# Editing a minibinder against a rhodanese domain-containing protein

The target is a rhodanese domain-containing protein from unclassified Candidatus Dependentiae.

Target sequence, possibly one domain of the protein: MNRTVVFFMLLFLSGCSCEKKKGKPELLVINVLDAELFNDCHIKGSINVSFEQLEDFAKKLDKDTQIVIYCSNYQCTASFLGARMLKQMGFKNIWAYEAGMAGWFQSGLSLEGMCKQPYLTMKNVPLDMEKESDIEIITTQDLQNKLMQTLTSAKAVACGY

Starting binder sequence: MTRKELASEILDRLQEEFGLSRQASALIAVIFLSVLANINADNVDEKAGAALRYLKREAKEILERDGSEAAEEVIEFLERKFDRVVERIRQ

Predicted complex (target, then binder):
């Protein structure tokens, strides 16, 4: 009576969910400080690409990659200028995190390192009360939210080590 | 002019008017803004000379590595721009 063969069972063996999930570009959080400052203190999950290496590093990336650039604090314009340079290269999902490592440290969020450098505790306020620019600025809270979303997605595909 | 507007102007003019590479232009702009970061009306007369000398020295080195043939013109542009910013700080 049952003419159902096991034939479709093989079609349902598309096992692990480790195949690529084309929906979301990866998020890179890039610290553009020197390696010594990065090793002292950095946002957990961020990578170090010194400002001098940033263009060459970015040439290897898909232009849809989500990139957040940060440096030490509001006084360091390298986050803004790095973001502007990458936008000139054609990246579509670029943010500058201008509060920087000091802003993250003073907010008590997840970090790595001894965090001993004096700049981390200095007064850290925006330089300008300015008009909008063509570079999107990301807040500490929104960066934390982005990182949490990425962590959730990474766990969903962990079977693909 | 805000610091972001100044930074963008320096970056864009170095690329468009002087033909500098994207990386050299951005690095010089970062240095330009960094030497001004701690200069204010209270210390500008003390600090501006050394800041300008440092900026010119670093920019010359970057321009040599970049192979720029407009180095003297770039240095002149940077000095004029620096002097204007300093004068506004004195106000």
């Amino acid at each position: 009576m049952n003419r159902t063969v096991v034939f479709f069972m093989l079609l349902f063996l598309s096992g692990c969910s480790c195949e690529k999930k084309k929906g979301k570009p990866e998020l890179l959080v890039i610290n553009v400080l020197d390696a010594e400052l990065f090793n002292d203190c950095h946002i957990k999950g961020s990578i170090n690409v010194s400002f001098e290496q940033l263009e060459d590093f970015a040439k290897k990336l898909d232009k849809d990659t989500q990139i957040v650039i940060y440096c030490s604090n509001y006084q360091c314009t390298a986050s803004f200028l790095g973001a502007r340079m990458l936008k000139q290269m054609g990246f579509k999902n670029i943010w500058a995190y201008e509060a920087g490592m000091a802003g993250w440290f003073q907010s008590g969020l997840s970090l790595e390192g001894m965090c001993k450098q004096p700049y981390l505790t200095m007064k850290n306020v925006p330089l300008d009360m300015e008009k909008e620019s063509d570079i999107e600025i990301i807040t500490t809270q929104d960066l934390q939210n982005k990182l949490m979303q990425t962590l959730t997605s990474a766990k969903a595909v962990a079977c693909g080590y | 002019m805000t610091r972001k507007e100044l930074a963008s102007e320096i970056l864009d003019r170095l690329q468009e008017e002087f033909g500098l590479s994207r990386q050299a232009s951005a690095l010089i702009a970062v240095i330009f803004l960094s030497v001004l970061a701690n200069i204010n009306a209270d210390n500008v007369d003390e600090k501006a000379g050394a800041a300008l000398r440092y900026l010119k020295r670093e920019a010359k080195e970057i321009l040599e590595r970049d192979g720029s043939e407009a180095a003297e013109e770039v240095i002149e542009f940077l000095e004029r721009k620096f002097d204007r910013v300093v004068e506004r700080i004195r106000q």

All structures and effects on binding described here are computed, not measured, and may be mistaken.

1. The first candidate combines L33N in the binder's second helix with K60R in its third, and it comes out ahead of the starting design in the prediction. The new Asn33 rests against the target's Thr77, as leucine did, while neither lysine nor arginine at binder position 60 holds a lasting contact. The binder's Thr2 gains a hydrogen bond to the backbone of target Asp128 and a contact with Met129. Binder Arg3 trades its backbone hydrogen bond with Asp128 for a bond to the backbone of target Gln75. A small polar residue may suit the area around Thr77, but neither edit is tested alone. Both are kept, and this candidate becomes the parent, the design on which further edits are made.

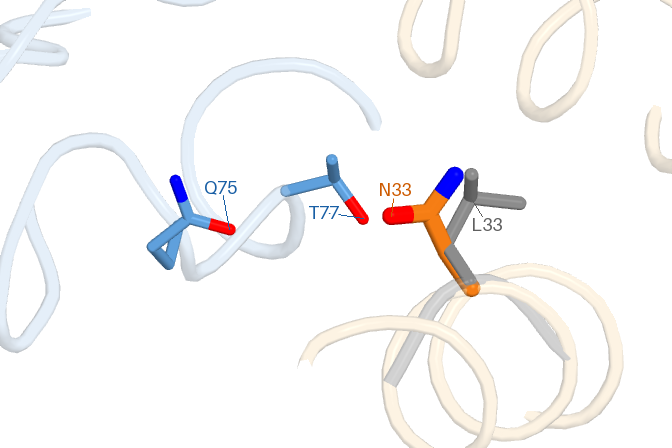
Close-up of L33N near target Gln75 and Thr77, with the old side chain in gray, the new one in orange and the target's residues in blue. In every panel, a dashed line is a polar contact in that particular model; the text goes by what most predictions agree on, which may be fewer bonds.

2. R3N, at the start of the binder's first helix, ranks far lower than the parent. The parent's Arg3 hydrogen-bonds to both the side chain and the backbone of target Gln75 and lies against Leu127. With asparagine, the binder cannot be placed reliably on the target, so its contacts are unknown. Arginine offers a long, partly nonpolar stem tipped with hydrogen-bond donors, and asparagine is probably too short to do both jobs.

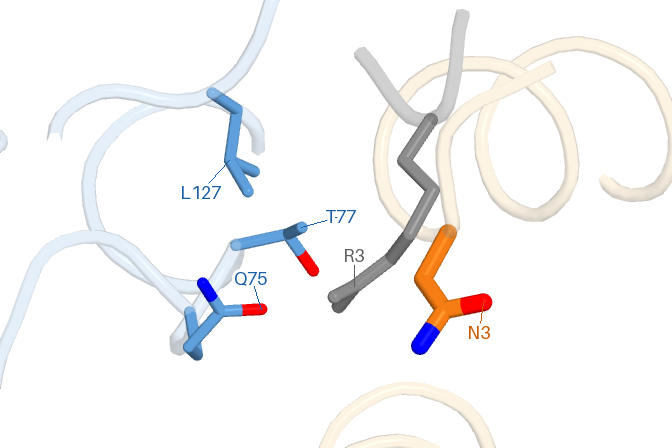
R3N with target Gln75, Thr77 and Leu127.

3. With R3A at the same position, the candidate is expected to be a weaker binder. Alanine only grazes target Leu127 and has no side-chain donors for Gln75. Nearby, the binder's Thr2 loses its hydrogen bond to the target's Asp128 backbone, and its Lys4 and Glu5 lose touch with target Leu127 and Met129, respectively. Arginine may therefore help seat this whole end of the binder.

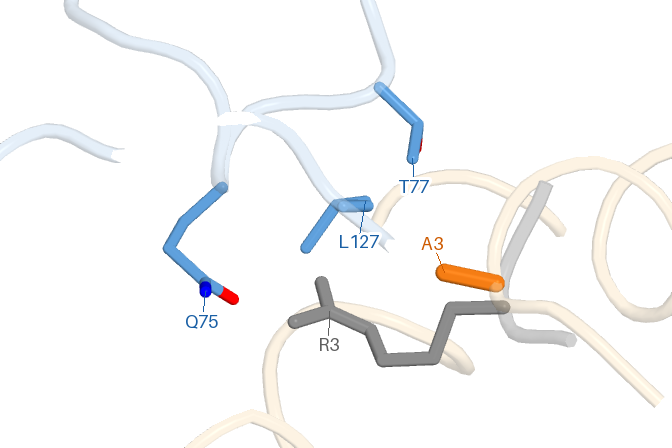
R3A shown beside target Gln75, Thr77 and Leu127.

4. The R3D candidate falls far behind in the prediction. No dependable binding arrangement emerges to replace arginine's contacts with target Gln75 and Leu127. Aspartate is short and reverses the charge near the target's acidic Asp128. Since neutral asparagine also fares badly, lost reach is a likelier common cause than charge alone. The parent keeps Arg3.

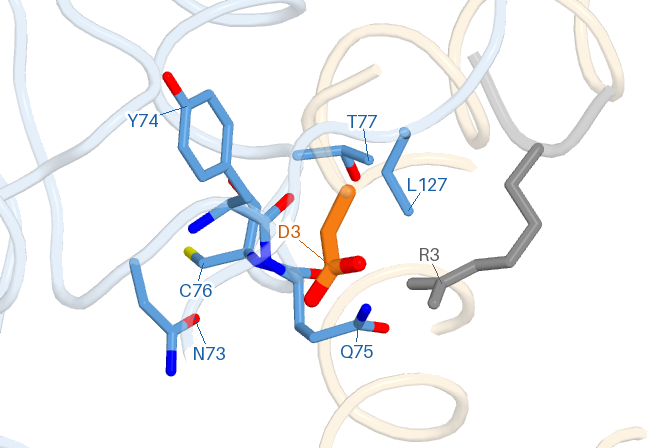
R3D laid onto the parent's pose, with target Asn73, Tyr74, Gln75, Cys76, Thr77 and Leu127.

5. A7L, one turn further along the first helix, is superior by the score. Alanine touches only the target's Leu81, whereas leucine reaches both Leu81 and Thr77. Its branched, nonpolar side chain plausibly fills space that alanine leaves open against this target helix. The backbones of binder Arg3 and Lys4 gain hydrogen bonds to target Asp128, and binder Ser8 meets target Arg84, although binder Thr2 gives up contacts along target residues 128 to 130. Leu7 joins the parent.

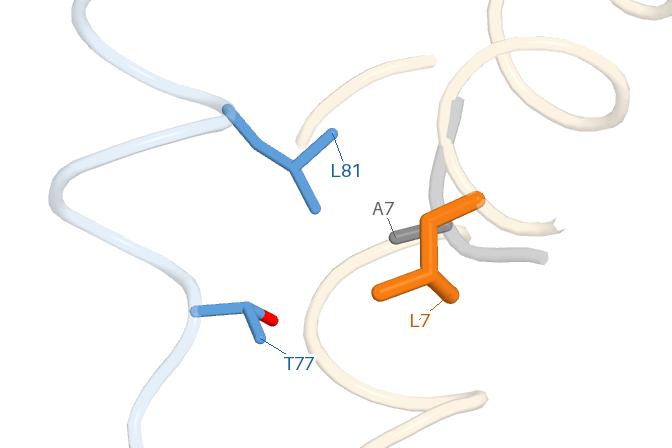
A7L next to target Thr77 and Leu81.

6. N33Y, in the second helix, is expected to make a much weaker binder. In the current parent, Asn33 touches target Thr77 and hydrogen-bonds to the backbone of Gln75. Tyrosine spreads across target Gln75, Thr77 and Leu127 but lacks that bond, and binder Ser8 loses contact with target Arg84. Touching more of the target does not help here, perhaps because the ring crowds a site suited to a compact hydrogen-bond donor. Asn33 stays.

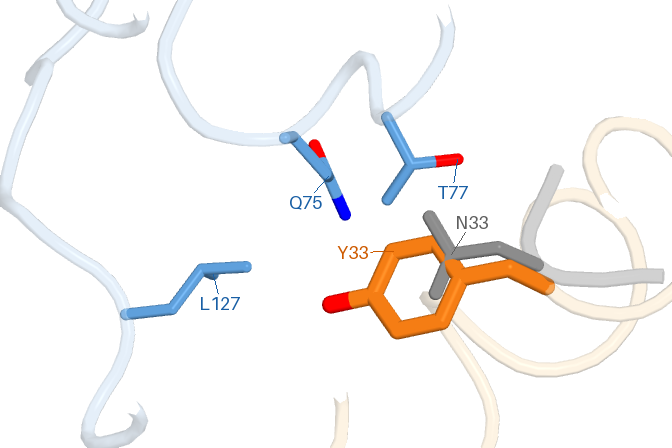
N33Y among target Gln75, Thr77 and Leu127.

7. Pairing K4M in the first helix with N33D in the second gives a candidate that ranks much lower. The binder's Lys4 lies against target Phe80, forms salt bridges with Glu98 and Glu130, and bonds through its backbone to Asp128. Methionine retains only the Phe80 contact. Binder Asp33 still touches target Thr77 and now hydrogen-bonds to it, but the bond to the Gln75 backbone is gone. Binder Arg3 picks up target Gln75 and Leu127, while binder Glu5 comes close to the like-charged target Glu132. Removing a positive charge and adding a negative one probably suits this acidic region poorly, though the two effects cannot be separated. Neither edit is kept.

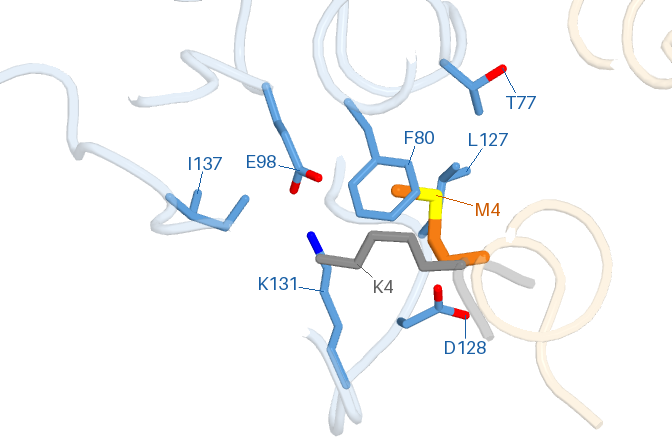
K4M with target Thr77, Phe80, Glu98, Leu127, Asp128, Lys131 and Ile137.

8. The candidate with A29I, in the second helix, is far inferior by the score. Isoleucine contacts target Leu81, just as alanine does, and finds no new partner. Meanwhile, binder Ser8 parts from target Arg84, and binder Gln15 and Arg22 lose their hydrogen bond and contact, respectively, with target Gln88. These scattered losses suggest that the bulkier side chain pushes the binder out of position, so the parent retains alanine.

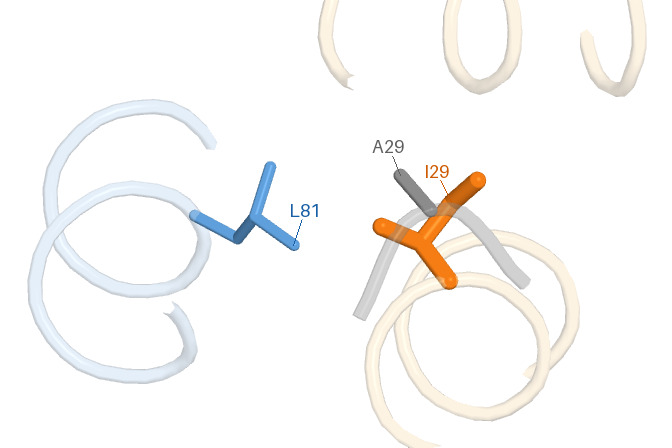
A29I against target Leu81.

9. R22Q, near the start of the second helix, comes out behind in the prediction. The binder's Arg22 lies along target Glu55, Met85, Gln88 and Met89 and forms a salt bridge with Glu55. Glutamine still touches Met85 and Gln88 and adds a hydrogen bond to the Met85 backbone, but it loses Glu55 and Met89. Binder Gln23 now touches target Glu55 but loses its backbone bond to it, and binder Ser8 leaves target Arg84. Arginine's length and charge both seem useful here, and it remains in the parent.

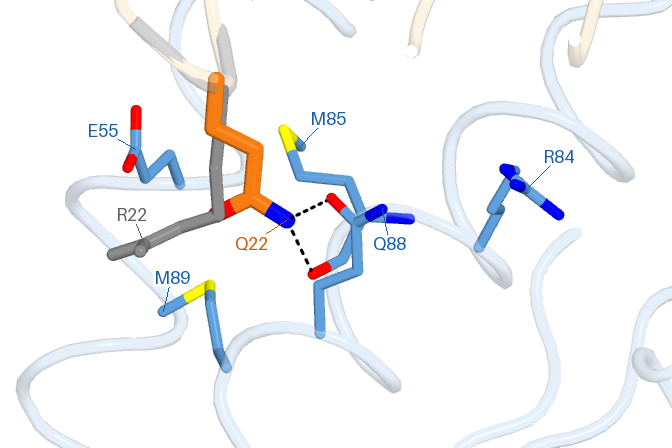
R22Q with target Glu55, Arg84, Met85, Gln88 and Met89.

10. D12S, in the first helix, ranks about level with the parent. The binder's Asp12 forms a salt bridge with target Arg84, whereas serine makes no persistent contact. Binder Ser8 shifts from simply touching Arg84 to hydrogen-bonding with it. That bond may compensate, or the salt bridge may contribute little to begin with, as is common for charge pairs exposed to water. The parent is unchanged.

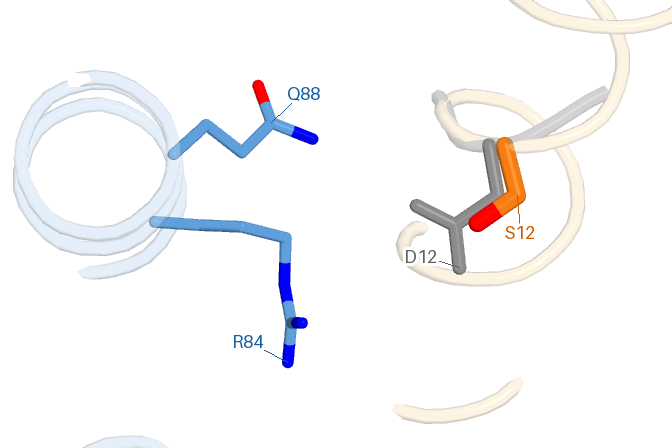
D12S near target Arg84 and Gln88.

11. L7M, also in the first helix, yields what is expected to be a weaker binder. Methionine touches the same target residues as leucine, Thr77 and Leu81, so the contacts do not explain the difference. One possibility is that leucine's branched shape fits more snugly than a flexible, unbranched chain. Leucine is retained.

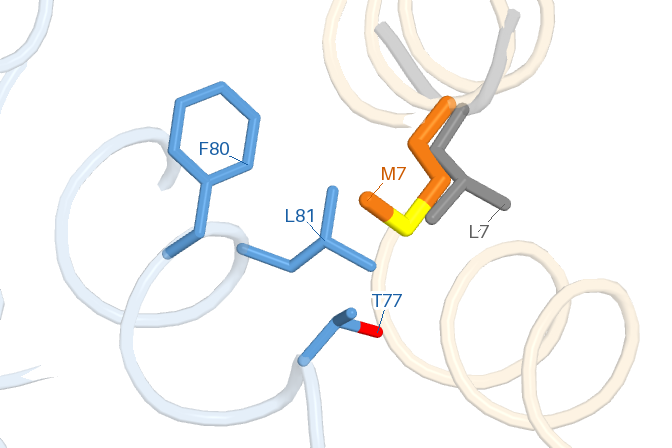
L7M beside target Thr77, Phe80 and Leu81.

12. Two first-helix edits, K4R and L7F, together land far behind the parent in the prediction. The modelled complex is too uncertain to show what becomes of Lys4's contacts with target Phe80, Glu98, Asp128 and Glu130, or Leu7's with Thr77 and Leu81. Both edits preserve the general chemistry while adding bulk, so crowding is plausible, but either one or both could be responsible. Both are dropped.

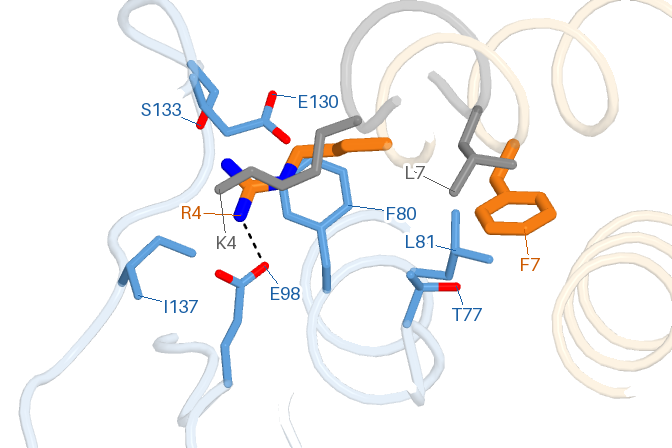
K4R and L7F with target Thr77, Phe80, Leu81, Glu98, Glu130, Ser133 and Ile137.

13. V30T, in the second helix, is inferior by the score. The binder's Val30 nestles among target Phe51, Ala78 and Leu81, while threonine keeps only Ala78. The two side chains have nearly the same shape, but threonine replaces a methyl group with a hydroxyl. This nonpolar patch probably offers the hydroxyl nothing in return for the water it must shed. Val30 stays.

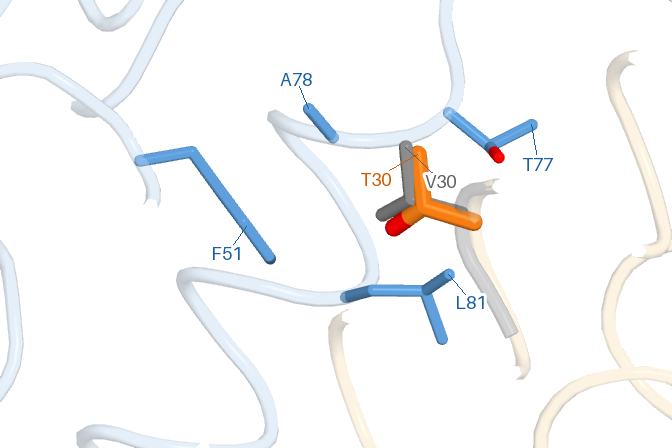
V30T among target Phe51, Thr77, Ala78 and Leu81.

14. A candidate carrying R3H in the first helix and Q23V in the second ranks lower. In this parent, Arg3 holds only a backbone hydrogen bond to target Asp128. Histidine keeps it, adds a side-chain bond to Asp128, and touches both that residue and Leu127. Binder Gln23 contacts target Glu52, bonds to the Phe51 backbone, and bonds through its own backbone to Glu55. Valine touches target Glu52 and Met85 but makes neither bond. Those losses may outweigh histidine's gains, yet every earlier replacement of Arg3 also fell behind, so the cause remains open. Neither edit is carried forward.

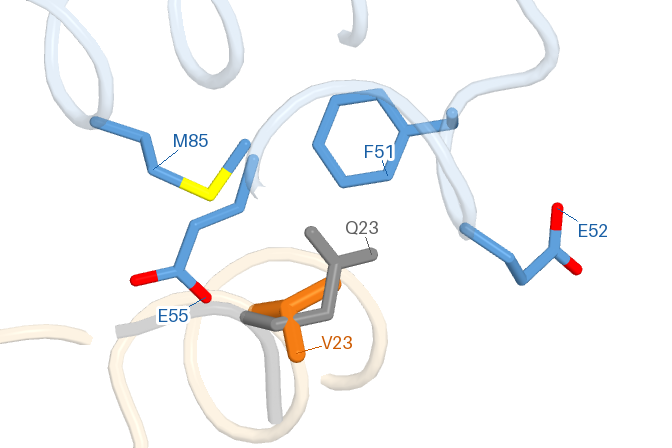
Q23V with target Phe51, Glu52, Glu55 and Met85.

15. With L11Y, in the first helix, the candidate is expected to be a stronger binder. The parent's Leu11 touches only target Arg84. Tyrosine extends across Leu81, Arg84, Met85 and Gln88 of the target and hydrogen-bonds to Gln88. This surface mixes nonpolar side chains with polar ends, which likely suits a broad ring tipped with a hydroxyl. The edit is kept.

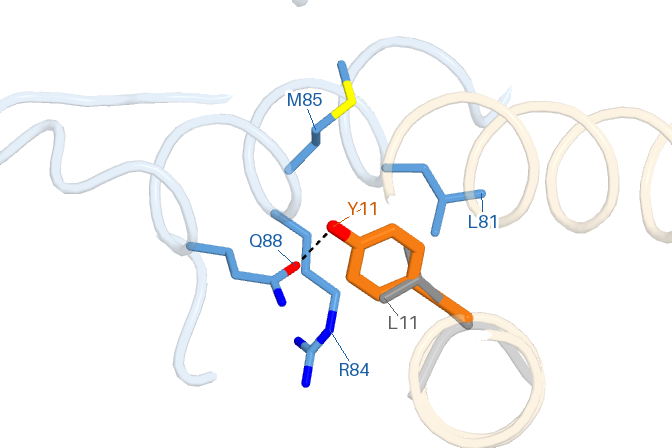
L11Y against target Leu81, Arg84, Met85 and Gln88.

The L11Y candidate is the best design overall. It carries A7L, L11Y, L33N and K60R, ranks far higher than the starting design, and has a confidently predicted interface.

Final binder sequence: MTRKELLSEIYDRLQEEFGLSRQASALIAVIFNSVLANINADNVDEKAGAALRYLKREAREILERDGSEAAEEVIEFLERKFDRVVERIRQ

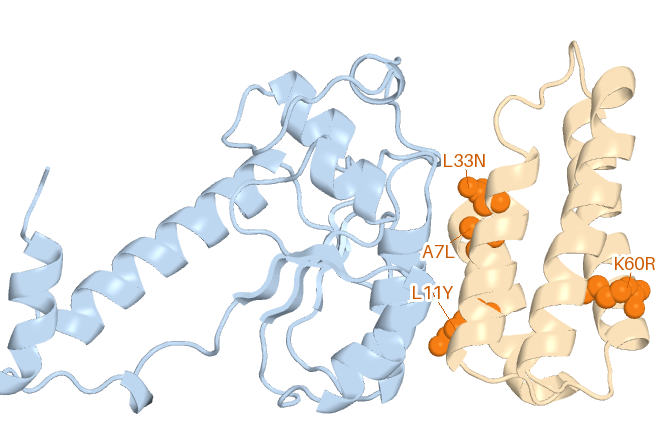
The whole final complex, with the target in pale blue, the binder in pale orange and the side chains that differ from the start as orange spheres.

For this target, the predictions favor a binder whose first two helices cover the nonpolar surface around target Phe51, Ala78 and Leu81 with closely fitted side chains. On the binder, that means leucine at position 7, a small alanine at 29, a nonpolar valine at 30, and a tyrosine at 11 that reaches target Gln88. Around this core, they favor the binder's Arg3 by the target loops holding Gln75 and Asp128, and its Arg22 opposite target Glu55. Binder Lys4 by target Phe80 and Glu98, Gln23 by the target's Phe51 backbone, and Asn33 by the target's Gln75 backbone also look worth keeping, though their support rests partly or wholly on paired edits. Binder Asp12 appears replaceable, at least by serine, and Arg60 has no demonstrated role. The predictions argue against short side chains at binder position 3, methionine at 7, a neutral glutamine at 22, a hydroxyl at 30, and added bulk at 29 or 33.